User: A tryptophan, with an arginine beside it and glycine- and proline-bearing loops nearby, marks this site on acylphosphatase from Thermococcus kodakarensis. The binder is a 91-residue minibinder.

Target sequence: MKRVRAHLRIYGRVQGVGFRWSMSREARKLGVHGWVRNLPDGTVEAVIEGDPERVEALIGWAHQGPPLARVTRVEVKWEEPEGLEGFKVVG

Starting binder: SLTLEEKLELIVKKVAEKGEENADKEGDQFFDLVQEAMEDPEEKKKVKEKILKFIEETPASMKLLKGMLYYGIIIMDDDEEAKKEAKKILQ

The two are predicted to dock like this:
Amino acid sequence: MKRVRAHLRIYGRVQGVGFRWSMSREARKLGVHGWVRNLPDGTVEAVIEGDPERVEALIGWAHQGPPLARVTRVEVKWEEPEGLEGFKVVG
Amino acid sequence: SLTLEEKLELIVKKVAEKGEENADKEGDQFFDLVQEAMEDPEEKKKVKEKILKFIEETPASMKLLKGMLYYGIIIMDDDEEAKKEAKKILQ
Repeated sequence: MKRVRAHLRIYGRVQGVGFRWSMSREARKLGVHGWVRNLPDGTVEAVIEGDPERVEALIGWAHQGPPLARVTRVEVKWEEPEGLEGFKVVG
Repeated sequence: SLTLEEKLELIVKKVAEKGEENADKEGDQFFDLVQEAMEDPEEKKKVKEKILKFIEETPASMKLLKGMLYYGIIIMDDDEEAKKEAKKILQ
């Protein structure tokens, strides 16, 4: 019944390490919807929607990332869900 | 225009030349190329074979490059053997 939406900004060595594609795999495994992209300033931006426990799990994963990543900070802003379906790497 | 295999060769050479810590753009290009290859089974096969050849040719001292290559295989096939090898390399 309840869906949540988190808007993430992910800092560190998070580009060039497969972060976006790894997040896509993890999101699909968890049943979490949304998208992820690289920003020009070297950070990763994502929007994730779904069951609260699954979204929190994906946020937890984002603090680690793939083996080559070095995540230094994950900012989380909670937003109203939009009804996203599927997970896409958009940039 | 270049084939995916030719693009892969250029990316790997640039990562080797620049050092892995200075090659964020090339790392992104590598993972984007892996994802593009997955859209076509014939391209996936060709690109995977080329990545496996680069893994063989890359000295163990180039840990981050070798890790990147193994992680490409992990993304393509969710390969447990590749996960084990990536973990050993990054220790």

What kind of evidence is there for its variants?

Model: Every structure and effect on binding here is computed, not measured. Each variant is compared with the parent sequence, the best design up to that point.

User: What happens on changing the binder's glutamine 35 to aspartate?

Model: Predicted affinity is lower. Both side chains rest against target Trp21 from helix 2, but binder Asp32 loses its hydrogen bond to that tryptophan. New packing against the ring by binder Phe31 and Asp32 apparently fails to compensate.

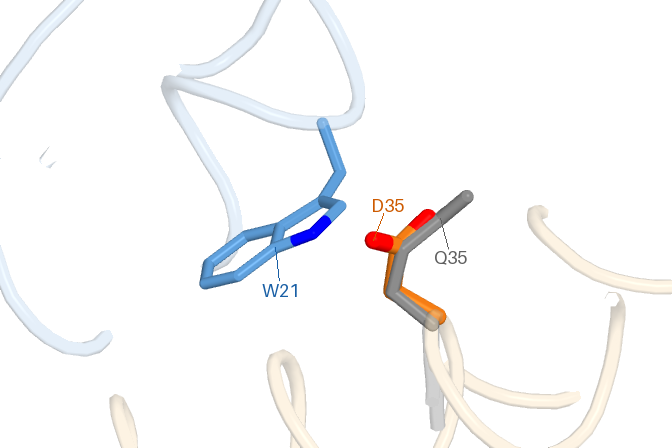
Glutamine 35 to aspartate beside target Trp21, with the old side chain gray, the new one orange and the target blue. The close-ups each come from a single predicted structure, whose polar contacts are dashed; the text follows the consensus of the predictions, so the two can differ.

User: And phenylalanine 31 to arginine?

Model: This variant is a far poorer predicted binder. Phe31, in helix 2, lies across target Gly16, Val17 and Gly18, whereas the arginine variant cannot be placed reliably. Glycines leave backbone exposed, which probably suits a flat ring better than a flexible, charged chain.

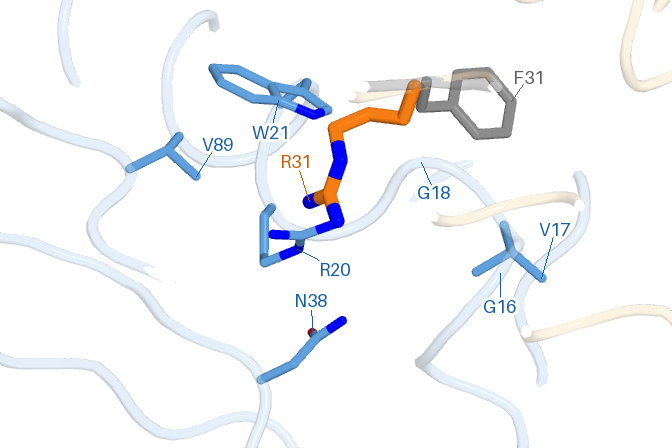
Phenylalanine 31 to arginine, overlaid on the parent's pose, near target Gly16, Val17, Gly18 and Arg20.

User: What about aspartate 28 to threonine?

Model: It is less likely to bind, by the model. From helix 2, Asp28 hydrogen-bonds to the target's Gly16 backbone and Asn38, and forms a salt bridge with its Arg20. Threonine keeps only the Asn38 bond, perhaps lacking the reach to span these partners. Binder Tyr71 also loses packing against target Ser22.

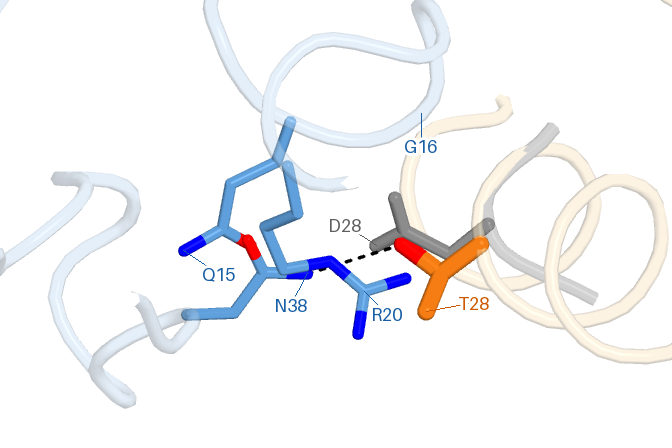
Aspartate 28 to threonine among target Gly16, Arg20 and Asn38.

User: How does glutamine 35 to histidine fare?

Model: Predicted affinity is about the same. Histidine leans on target Trp21 as glutamine does. Binder Asp78 loses its salt bridge to target Arg25, at little apparent cost.

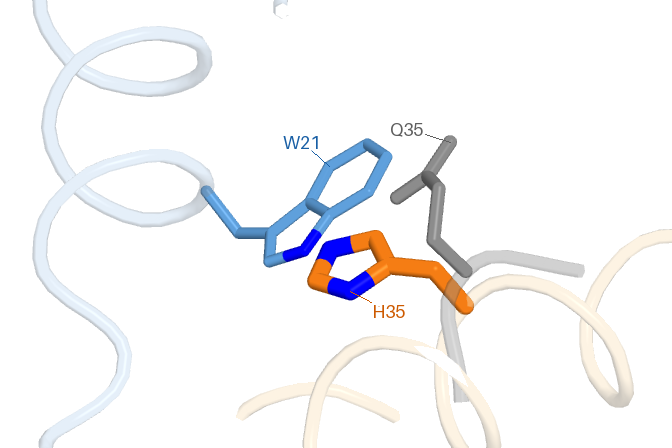
Glutamine 35 to histidine next to target Trp21.

User: Aspartate 28 to glutamine?

Model: Predicted affinity is far lower. No dependable bound arrangement emerges. Glutamine's extra carbon may push its polar end beyond the spot where aspartate meets target Gly16, Arg20 and Asn38.

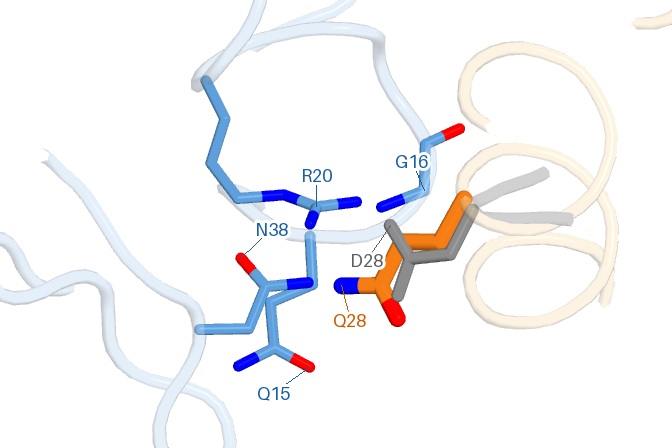
Aspartate 28 to glutamine, superimposed on the parent's pose, with target Gly16, Arg20 and Asn38.

User: And aspartate 28 to tyrosine?

Model: By the model, this variant is much less likely to bind. Its placement on the target is uncertain, but a bulky ring plausibly cannot fit where aspartate makes its compact polar network.

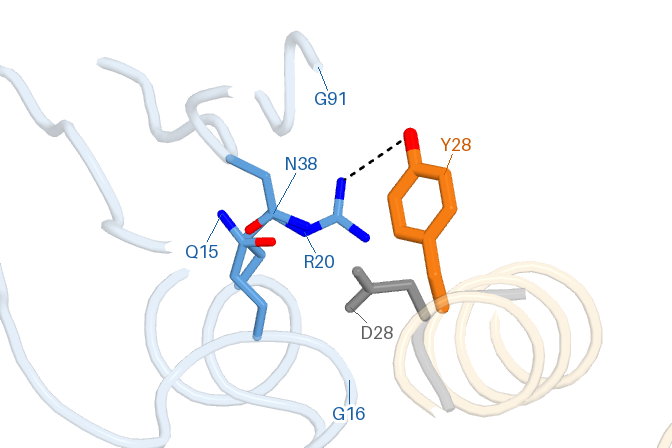
Aspartate 28 to tyrosine near target Gln15, Gly16, Arg20 and Asn38.

User: What does glutamine 35 to glutamate do?

Model: It leaves predicted affinity essentially unchanged. Glutamate still touches target Trp21 and adds a salt bridge to target Arg25. Exposed charge pairs often barely repay the cost of shedding water, which may apply here.

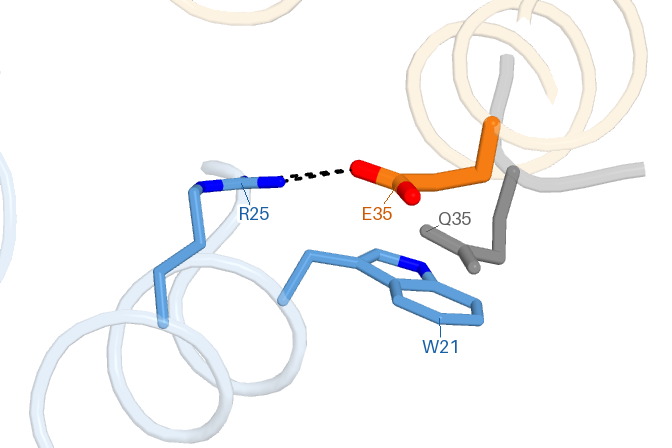
Glutamine 35 to glutamate with target Trp21 and Arg25.

User: What about the binder's glutamate 20 to phenylalanine?

Model: That makes a far better predicted binder. Glutamate at this loop position offers only a backbone hydrogen bond with target Arg13. Phenylalanine keeps it and settles against target Arg13, Val17 and Leu68, probably burying nonpolar surface that glutamate leaves open. This variant becomes the parent sequence.

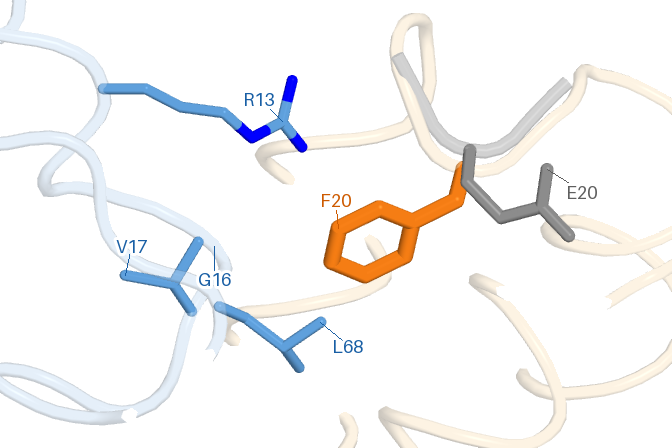
Glutamate 20 to phenylalanine beside target Arg13, Val17 and Leu68.

User: Isoleucine 75 to methionine?

Model: Predicted affinity is higher. Isoleucine, in helix 4, only grazes target Ser22 and Arg25. Methionine reaches target Trp21 and makes a backbone hydrogen bond with Arg25, so an unbranched chain may sit more easily against the target's helix. The change is carried forward.

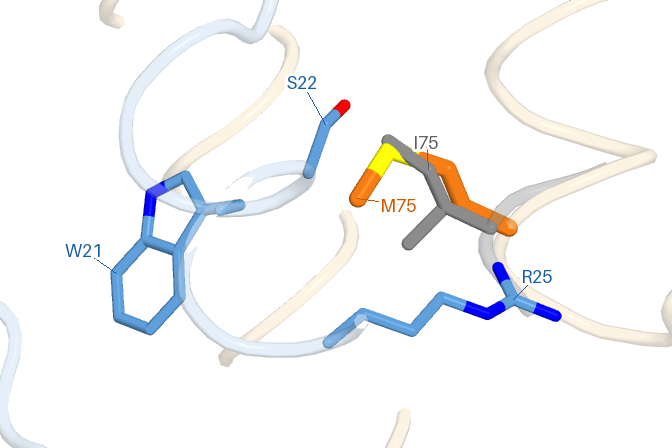
Isoleucine 75 to methionine facing target Trp21, Ser22 and Arg25.

User: How about tyrosine 71 to glutamine?

Model: The result is a poorer predicted binder. Tyr71, in helix 4, hydrogen-bonds to target Ser22 and lies against Pro66 and Pro67. Glutamine still touches those prolines but bonds instead to the backbone of target Val17 and Leu68, while binder Phe31 and Met68 gain packing. The ring or its Ser22 bond seems to be worth more.

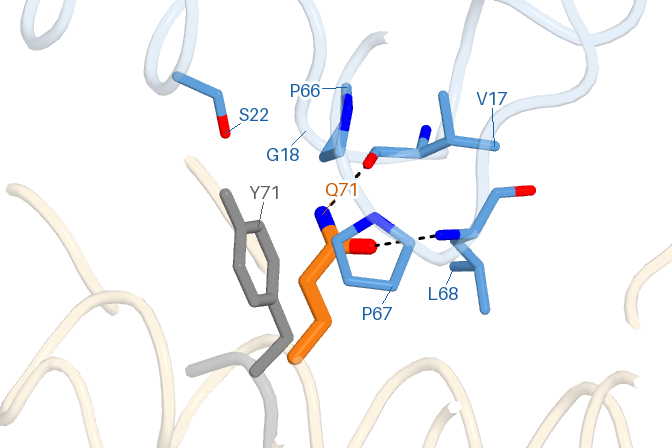
Tyrosine 71 to glutamine among target Val17, Ser22, Pro66, Pro67 and Leu68.

User: And the binder's methionine 68 to leucine?

Model: Binding is less likely, by the model. This helix 4 methionine hardly meets target Leu68, while leucine packs against it, so the contacts do not explain the decline.

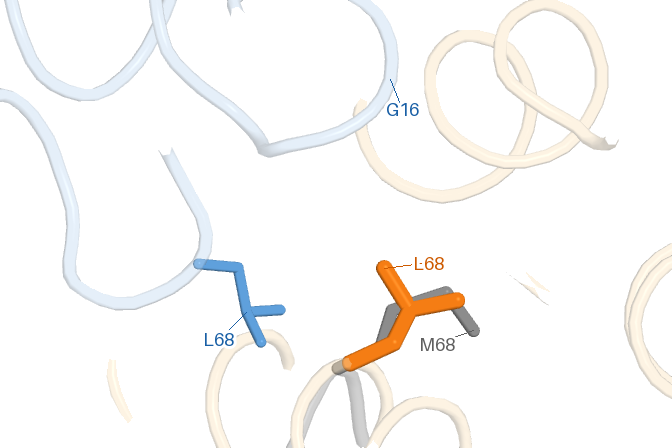
Binder methionine 68 to leucine near target Gly16 and Leu68.

User: What follows from aspartate 32 to asparagine?

Model: Predicted affinity is much lower. Asparagine preserves the hydrogen bond from helix 2 to target Trp21 but gives up the salt bridge to target Arg20. Binder Phe31 gains contact with target Gly16, to little avail. Since aspartate and asparagine are so alike in shape, the missing charge is the likely cause.

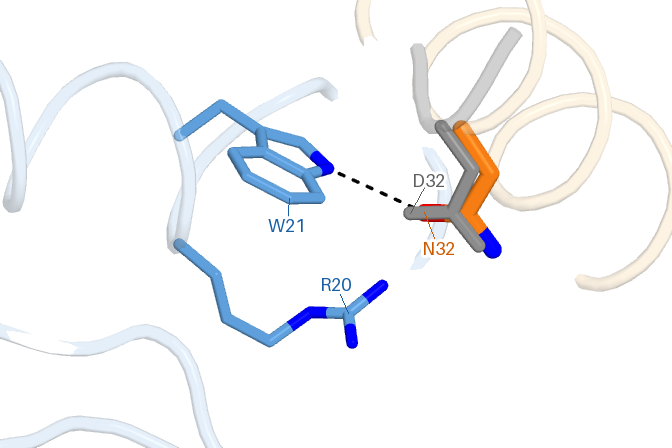
Aspartate 32 to asparagine with target Arg20 and Trp21.

User: Alanine 86 to leucine?

Model: This variant is more likely to bind, by the model. Alanine, in helix 5, has no consistent contact with the target. The longer leucine reaches target Pro67, presumably covering more of its nonpolar ring, although binder Leu90 loses touch with target Leu68. Leu86 joins the parent sequence.

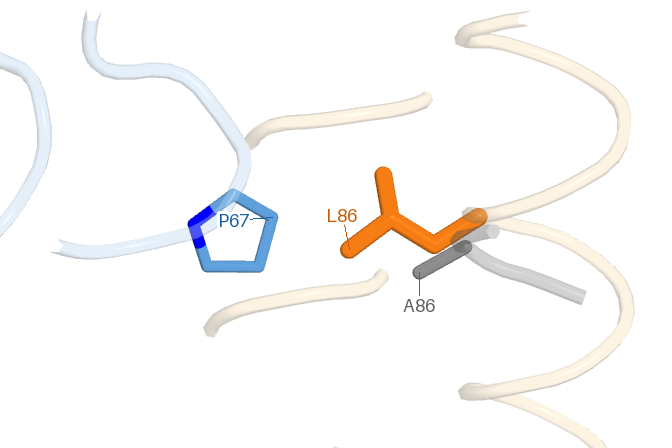
Alanine 86 to leucine beside target Pro67.

User: What about aspartate 28 to asparagine?

Model: It is a comparable predicted binder. Asparagine loses the salt bridge to target Arg20 but retains the hydrogen bonds to the target's Gly16 backbone and Asn38. Taken with threonine, glutamine and tyrosine, this suggests that size and hydrogen-bond geometry matter more here than charge.

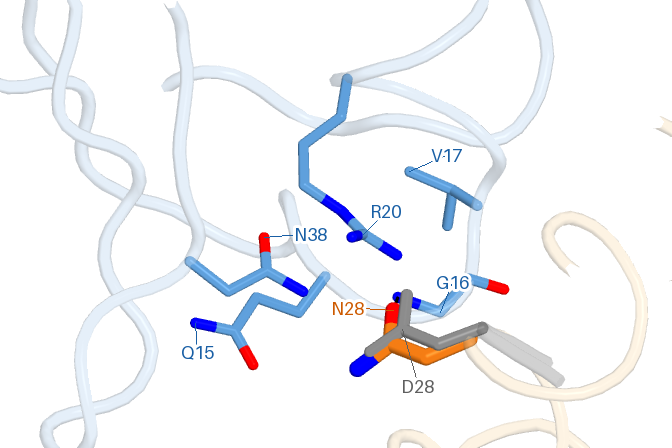
Aspartate 28 to asparagine among target Gly16, Arg20 and Asn38.

User: And methionine 75 to leucine?

Model: Predicted affinity holds roughly level. In the current parent sequence, methionine touches target Trp21 and Arg25 and has a backbone hydrogen bond with the latter. Leucine keeps just the Arg25 packing, while binder Asp78 gains a salt bridge to that arginine, possibly offsetting the losses.

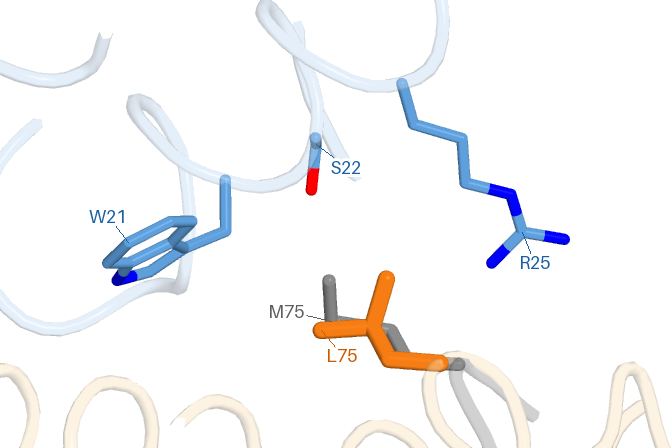
Methionine 75 to leucine near target Trp21, Ser22 and Arg25.

User: Methionine 75 to tyrosine?

Model: By the model, it is about as likely to bind. Tyrosine reproduces methionine's packing against target Trp21 and Arg25, along with the backbone hydrogen bond, so there appears to be room for quite different shapes.

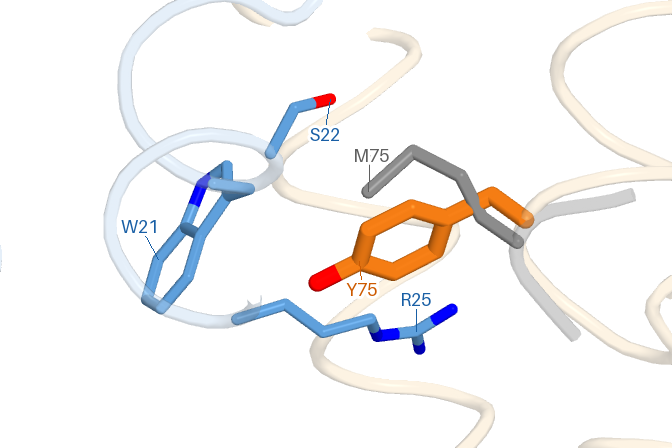
Methionine 75 to tyrosine alongside target Trp21, Ser22 and Arg25.

User: How does the binder's phenylalanine 20 to tyrosine compare?

Model: The two are similar predicted binders. Tyrosine stays against target Arg13 and Leu68 but no longer packs against Val17. Its backbone hydrogen bond with Arg13 and a bond to the backbone of target Gly16 may balance that loss. The parent sequence keeps Phe20.

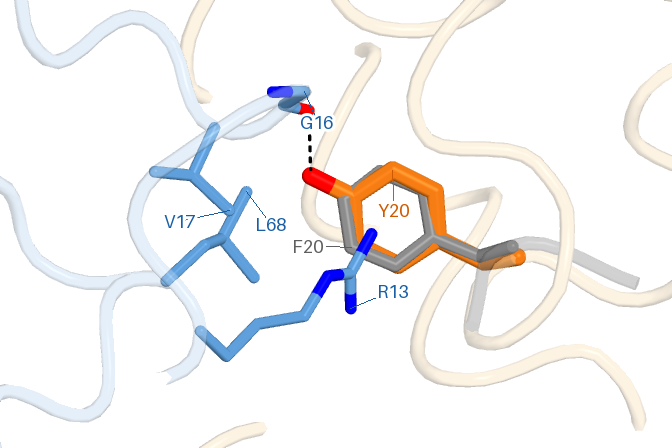
Phenylalanine 20 to tyrosine with target Arg13, Gly16, Val17 and Leu68.

User: And aspartate 24 to glutamate?

Model: Predicted affinity stays much the same. Either acid rests against target Gln15 from helix 2, and the added length brings no new contact.

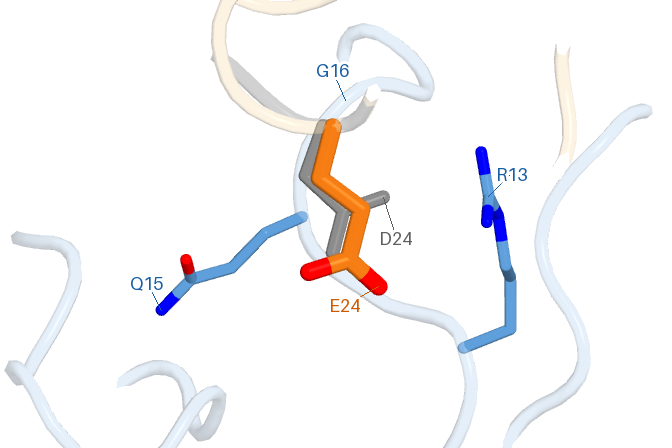
Aspartate 24 to glutamate near target Arg13, Gln15 and Gly16.

User: Which design comes out best overall?

Model: The one combining glutamate 20 to phenylalanine, isoleucine 75 to methionine and alanine 86 to leucine. It is a far better predicted binder than the start, with a confidently modelled interface.

Its sequence: SLTLEEKLELIVKKVAEKGFENADKEGDQFFDLVQEAMEDPEEKKKVKEKILKFIEETPASMKLLKGMLYYGIIMMDDDEEAKKELKKILQ

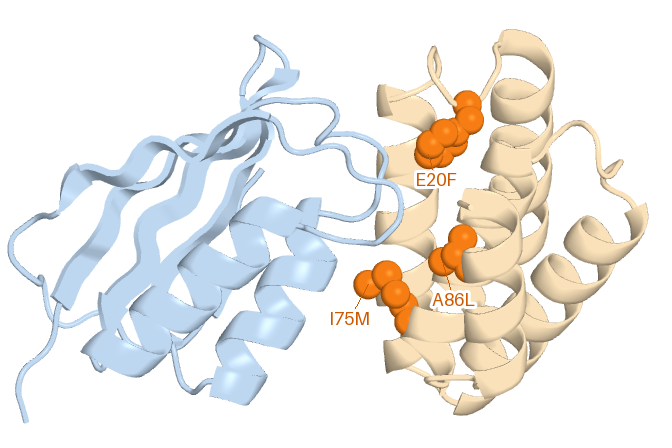
The whole final complex, with the target pale blue, the binder pale orange and side chains that differ from the start as orange spheres.

User: So what does this target want from a binder?

Model: In the binder's helix 2, the predictions favor a short hydrogen-bonding residue at 28, aspartate or asparagine, for target Gly16 and Asn38. They also favor phenylalanine at 31 over the target's glycine loop, and negatively charged aspartate at 32 for its Arg20 and Trp21.

Around that core, they favor broader packing. This means an aromatic ring at binder position 20 against target Arg13 and Leu68, and tyrosine at 71 with leucine at 86 against the target's proline loop. At 75, methionine, leucine or tyrosine serves against target Arg25. Binder position 35 accepts glutamine, histidine or glutamate, and 24 takes either acid.

The predictions most strongly disfavor glutamine or tyrosine at binder position 28, arginine at 31 and neutral asparagine at 32. They also weigh against threonine at 28, aspartate at 35, leucine at 68 and glutamine at 71.